The target was a DUF2511 domain-containing protein from Symbiopectobacterium.

Target sequence: MDGKTMKKIVITALVPLMSAGAYAAGDKSKTITAKSYGDKWPFTFEKGELICSTGIVVLKNSKDGKVYALNGMANALADSGRKLGKSPILNNKAVTKPDPHVAGYQMSTVDIMMEGRDLCN

Starting minibinder sequence: MSEKKLREIHRADLEIEKEFRKMKKILKKYPNPEVDIAFRYLEEMYQNSSEYSLEEIFRMVDKKQKMLDKVIEEN

Modelled complex:
């Protein structure tokens, strides 16, 4: 255990990860759309809920409710078959567009990930 | 997955996020192909993190941070 106090960003945050109430009642979220991002929107769907829960950053597709990982914590949970609340966390590669300017790469999701991270700050 | 492993992943997220913010700050001021390439490389590594050890990820972050420090000094 790192020994940092409760007032600092504490890595022992795994305990808050298991709180279903925090996801439903206290999670920080924001609706984002392809329209507002224009050409920088990297996903194949048009609207989602950007969610930050205890260092886990995901994007929920508004149309079908599927939840996609955006950061390393979320990817780790997805890889281990774990859920955010009742929703499985999915890898986002299948729903991310090819980058029209950089051959062989998907469009970057970093700006959206960092915006999601800022919701928890 | 163990609590220890998740703490290490969270630590890596924080470090990688710092590098992304630094690269974006530089790119806002001046287009830089080397920084742009480094950004894409780090993002791909980050998205495929299961194919890399945490040591490899931290080593790459440190390497990119040193490169960015030189870019900042020269501008």

Every structure and binding outcome described here came from computation, and none from experiment.

The first candidate carried E43→F, in the binder's second helix, and computed binding stayed about level. The glutamate had hydrogen-bonded to the target's S108 and T109 backbone while resting against S108 and V110. Phenylalanine kept only the V110 contact, and the binder shifted on the target. That rearrangement may have offset the lost hydrogen bonds, so the result did not show that they were dispensable. The starting design remained the current lead.

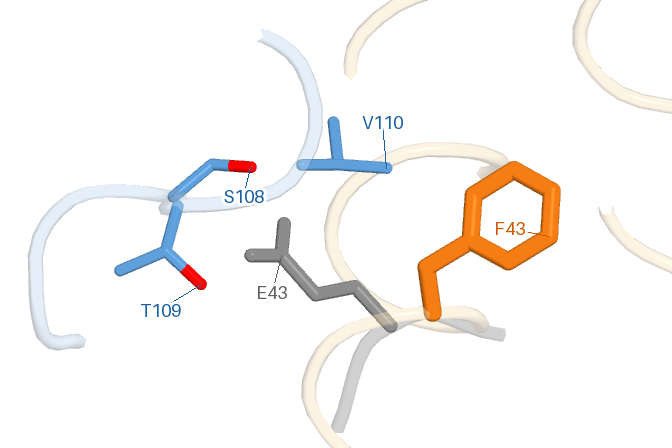
E43→F beside target S108, T109 and V110, with the old side chain in gray, the new one in orange and target residues in blue. The close-ups each come from a single predicted structure, whose polar contacts are dashed; the text counts only contacts that most of the models share.

With R40→Y, also in the second helix, the design was far less likely to bind, by the model. Arginine had formed a salt bridge with the target's D99 and lain against its Y105. The variant could not be placed reliably, so its contacts were unknown, but a neutral tyrosine could not have replaced the charge pairing.

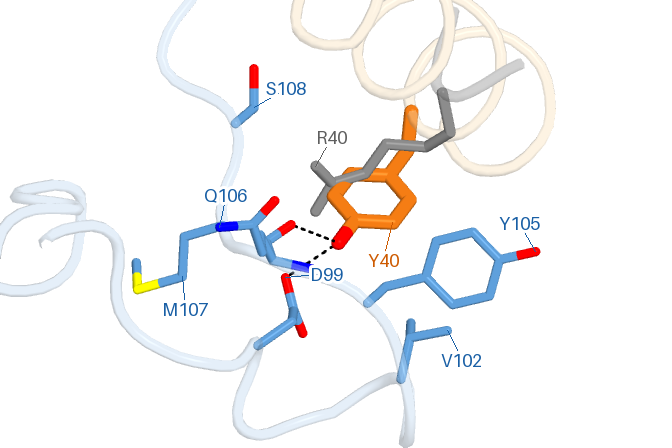
R40→Y with target residues including D99, Y105 and S108.

Next door, Y41→I raised computed binding. Both side chains only grazed the target's Y105, so direct contact did not explain the gain. Elsewhere, the binder's R21 gained a hydrogen bond to the backbone of target M114 and its R40 met target S108, while its F20 and F39 lost some packing. This candidate became the current lead.

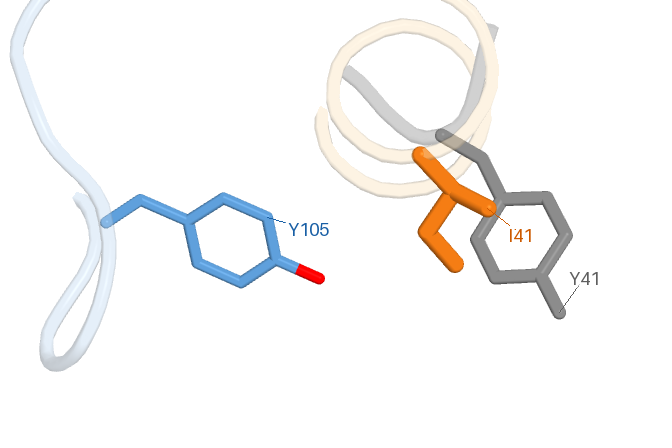
Y41→I near target Y105.

The candidate with L14→Y, in the first helix, was predicted to bind more weakly. Neither residue did more than brush the target's R117. Other contacts came and went, the losses including those of binder I9 with target G72 and binder S50 with target D79. The larger ring may have disturbed the fit indirectly, and leucine was kept.

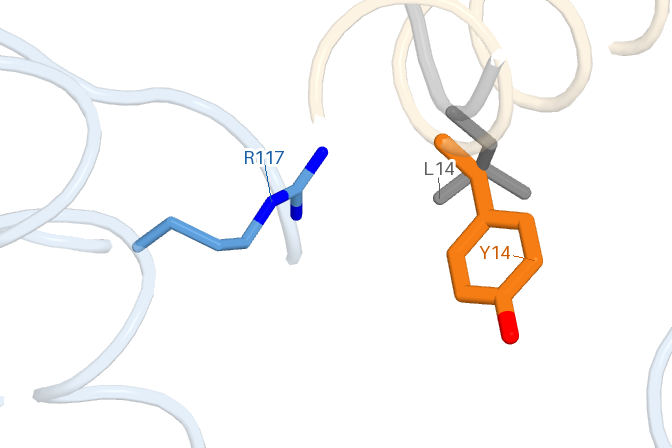
L14→Y near target R117.

Computed binding went down with I9→K, earlier in the same helix. Isoleucine had covered the target's G72, M73 and A76, whereas lysine reached G72 and M73 but not A76. This largely nonpolar patch probably suited a branched hydrocarbon better than a flexible chain ending in a charge, which is costly to draw out of water without a partner.

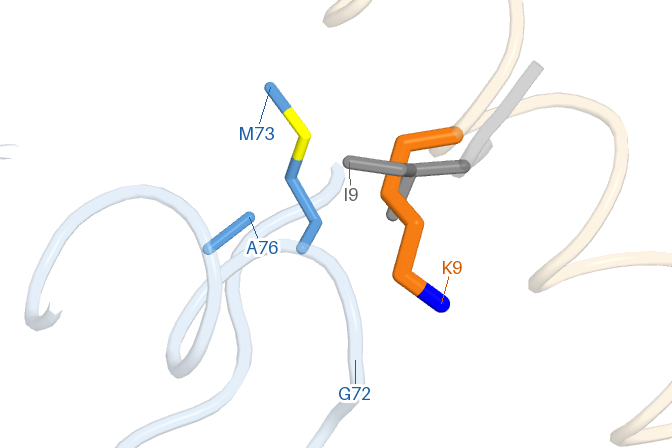
I9→K with target G72, M73 and A76.

E3→M, near the binder's N terminus, made no real difference to predicted binding. Neither glutamate nor methionine held a lasting contact with the target, so the added hydrophobic surface apparently had nothing to cover. The current lead stood.

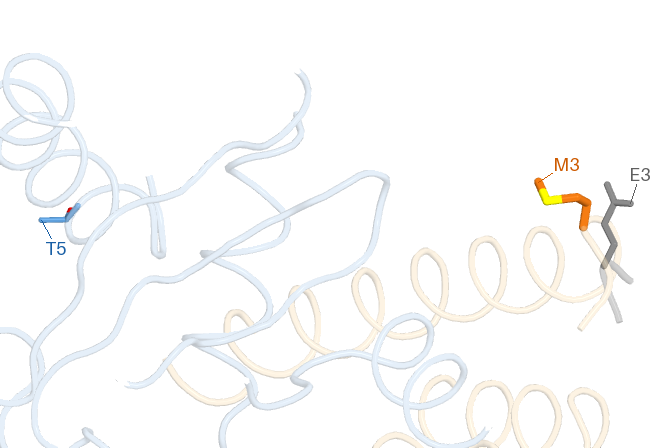
E3→M with target T5.

In the loop after the second helix, S50→Q left computed binding about where it was. Serine's hydrogen bond to the target's D79 gave way to glutamine packing against the same residue. One modest interaction seemed to have been traded for another, and the mutation was not kept.

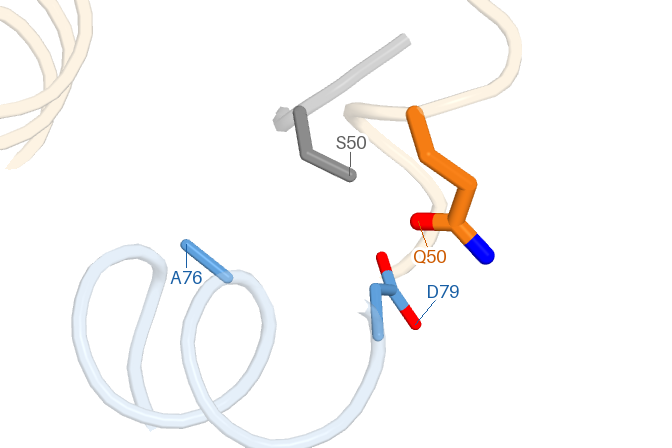
S50→Q beside target A76 and D79.

The next candidate, E43→D, was predicted to bind far more weakly. In the current lead, glutamate hydrogen-bonded to the target's S108 and to both the side chain and backbone of T109. Aspartate retained the S108 bond and the packing on S108 and V110, but lost T109. With the charge unchanged, the likely problem was reach, since aspartate is one methylene group shorter.

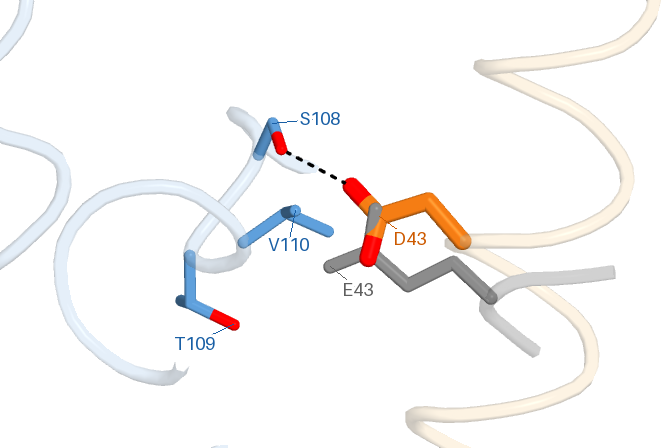
E43→D with target S108, T109 and V110.

At the same position, E43→L sent computed binding sharply down. Leucine touched the target's V110 but could not hydrogen-bond to S108 or T109. Phenylalanine had given up hydrogen bonds here without penalty, although in the starting design and with a shifted pose. The polar contacts therefore seemed important unless a rearrangement made up for them, and glutamate stayed.

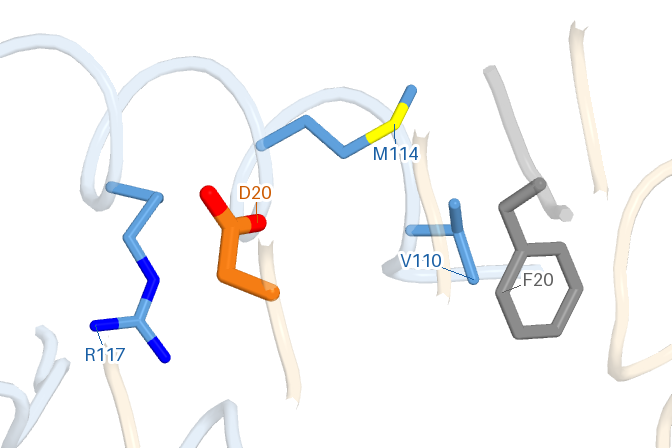
E43→L with target S108, T109 and V110.

By the model, F20→D in the first helix made binding much less likely. The phenylalanine ring had rested on the target's V110, and the aspartate variant yielded no dependable bound arrangement. A short, charged side chain facing valine would be expected both to forfeit hydrophobic packing and to resist burial.

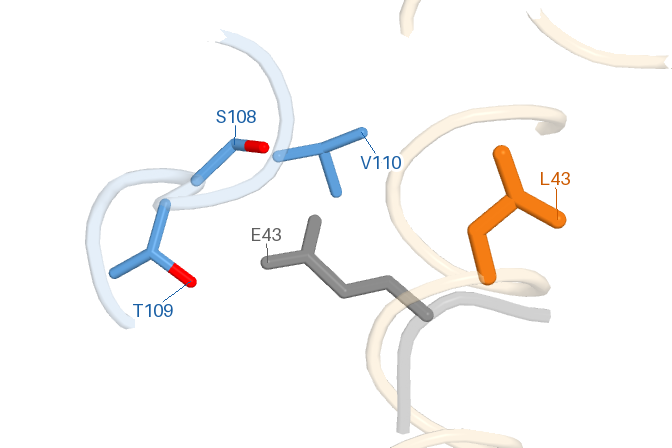
F20→D laid onto the earlier design's pose, with target V110, M114 and R117.

R21→L lowered computed binding. Arginine had lain along the target's M114, hydrogen-bonded to that residue's backbone and formed a salt bridge with D118. Leucine preserved only the packing. It could apparently stand in for arginine's hydrocarbon stem but not for its charged tip, and the mutation was dropped.

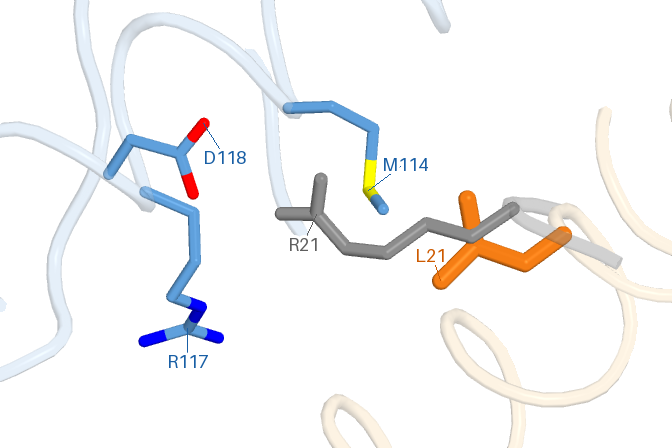
R21→L beside target M114, R117 and D118.

A charge reversal, E3→K, gave a candidate predicted to bind about as well as the current lead. Lysine, like the glutamate it replaced, found no regular partner on the target. Some contacts elsewhere were exchanged with no evident net effect, and E3 was retained.

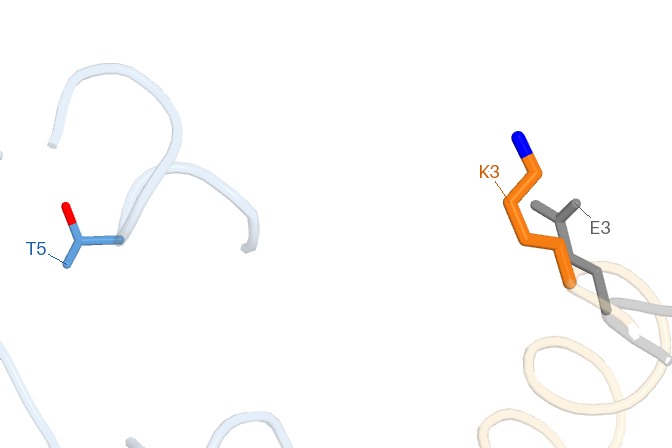
E3→K with target T5.

With E44→N in the second helix, the binder was predicted to bind more tightly. Glutamate's salt bridge to the target's K93 disappeared, and asparagine instead settled against target Y105 and Q106, hydrogen-bonding to the Q106 backbone. The binder's D13 also gained a hydrogen bond to target N71. Exposed salt bridges often contribute little because water competes for both charges, so a close fit to this target loop may have been worth more. N44 joined I41 in the current lead.

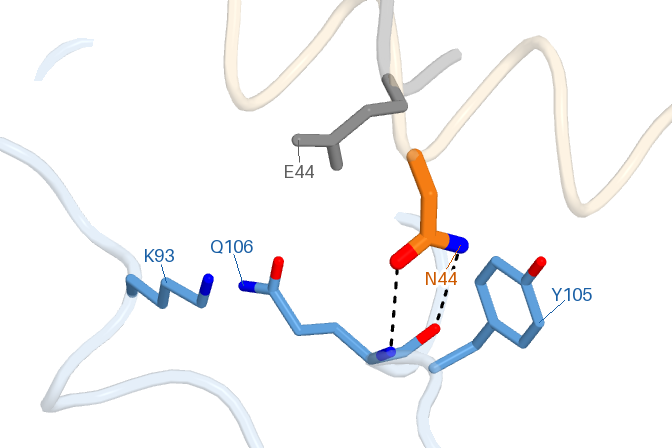
E44→N with target K93, Y105 and Q106.

Computed binding went up with K64→V, in the third helix. Neither residue made a persistent contact with the target, leaving the gain without a direct explanation. Packing changed elsewhere: the binder's E17 and F20 regained target M113, and its I9 exchanged target A76 for G72. Valine may have altered how the binder's own helices sat together. The mutation was carried into the current lead.

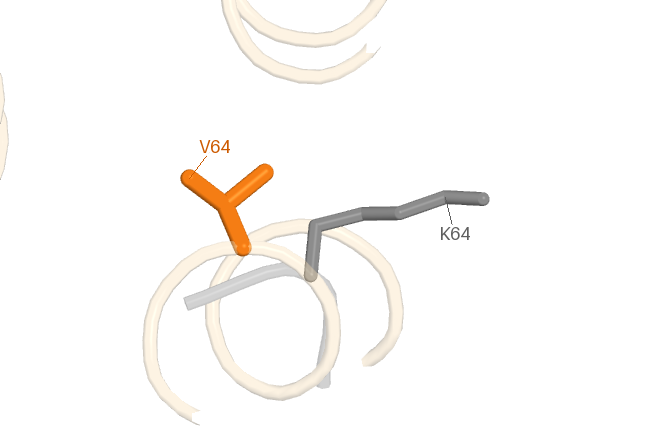
K64→V, with no target residue close enough to be drawn.

R40→K kept the positive charge and left the design less likely to bind, by the model. Lysine still paired with the target's D99 and touched Y105, and it added V102, but it lacked arginine's contact with S108 and hydrogen bond to the Q106 backbone. Together with the tyrosine result, this suggested that charge was only part of the requirement. Arginine's broad guanidinium group can serve several partners at once.

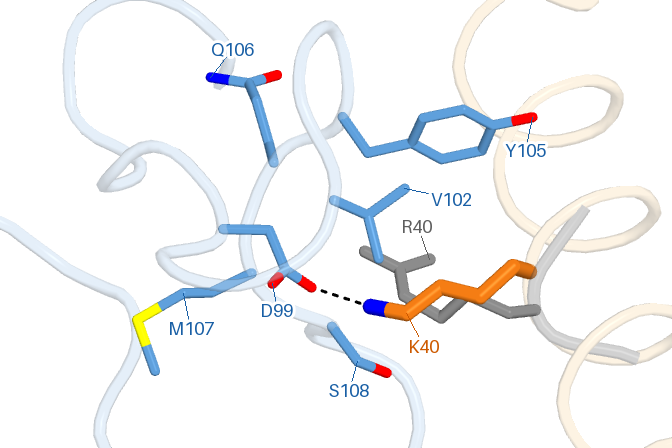
R40→K with target residues including D99, V102, Y105 and Q106.

For E51→D, in the loop after the second helix, predicted binding was essentially unchanged. Both acids formed a salt bridge with the target's K93. A loop facing a flexible lysine could presumably absorb the shorter reach, unlike the helix at binder position 43. The current lead kept its glutamate.

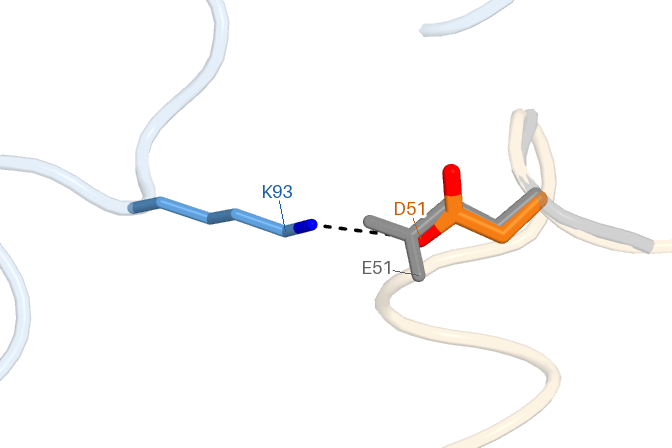
E51→D beside target K93.

L6→K, in the first helix, caused a large fall in computed binding. Leucine had nestled against the target's L77, whereas lysine left it and only skimmed M73. The binder's nearby I9 and H10 also lost their contacts with target G72 and M73, respectively. As at binder position 9, a charge seemed poorly suited to this nonpolar face of the target helix.

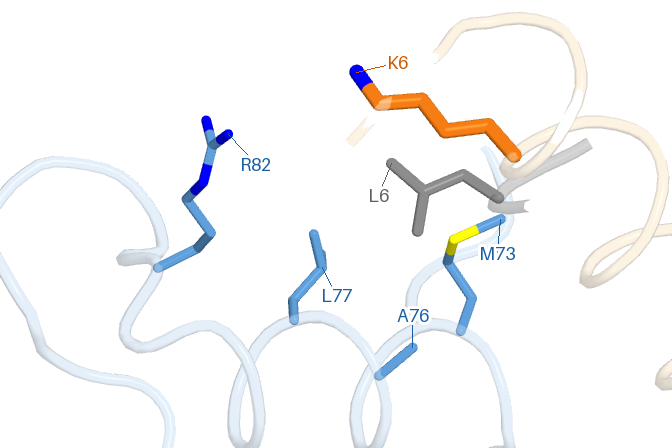
L6→K with target M73, A76, L77 and R82.

The candidate bearing E3→G was about as likely to bind as the current lead, by the model, and did not replace it. Glutamate had made only glancing contact with the target's R82, and glycine made none that lasted. With methionine, lysine and glycine all tolerated, this side chain appeared to matter little.

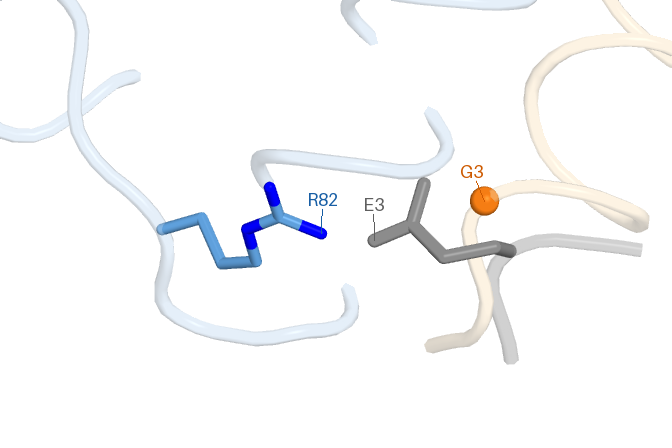
E3→G near target R82.

With E51→K, the design was predicted to bind much more weakly. The salt bridge to the target's K93 vanished, and the new lysine found no stable partner. Because aspartate had been tolerated, negative charge was probably what this position supplied, and a positive one may also have been repelled by K93. The mutation was discarded.

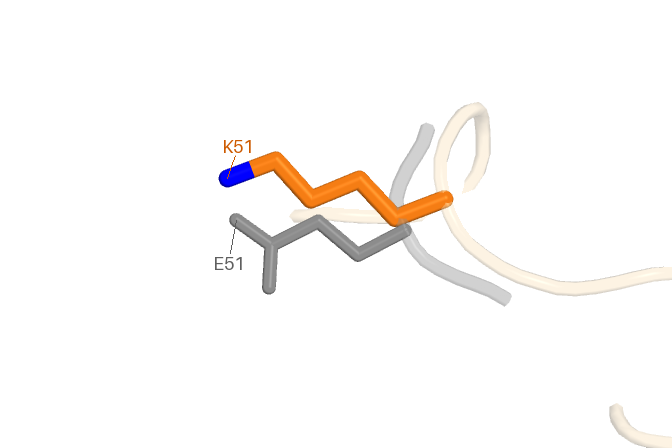
E51→K, with the old binder laid onto the new pose and no target residue close enough to be drawn.

The best design overall combined Y41→I, E44→N and K64→V, and was predicted to bind far more tightly than the starting design.

Final sequence: MSEKKLREIHRADLEIEKEFRKMKKILKKYPNPEVDIAFRILENMYQNSSEYSLEEIFRMVDKVQKMLDKVIEEN

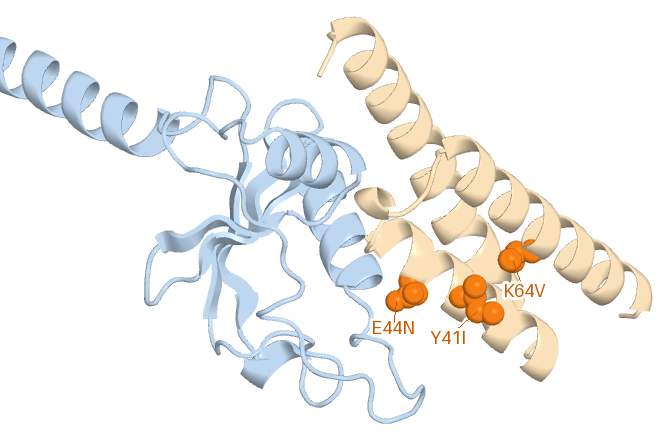
The whole final complex, with the target in pale blue, the binder in pale orange and side chains that differ from the start as orange spheres.

The predictions favored a binder whose first helix met the target's helices with nonpolar side chains: L6 against target L77, I9 against G72 and M73, and F20 against V110 and M113. Beside these, they favored arginine at binder position 21, packing on target M114 while reaching D118. The binder's D13 hydrogen-bonded to the target stretch from N71 to M73, and its E17 and K24 paired with target R117 and D111, although no mutation tested these positions.

Along the second helix and the following loop, the preferred chemistry was more polar. The predictions favored arginine at binder position 40 for target D99 and the Q106 backbone, glutamate at 43 near target S108 to V110, asparagine at 44 against target Y105, and either acid at 51 for target K93. The binder's Y46 and Q47 also lay in the interface but were never varied. Isoleucine at 41 and valine at 64 helped for reasons their own contacts did not reveal, while position 3 accepted everything tried and position 50 took serine or glutamine.

The changes to avoid in the binder, by the model, were placing a charge at the nonpolar positions 6, 9 and 20, replacing either interface arginine, putting tyrosine at 14 or aspartate or leucine at 43, and reversing the charge at 51.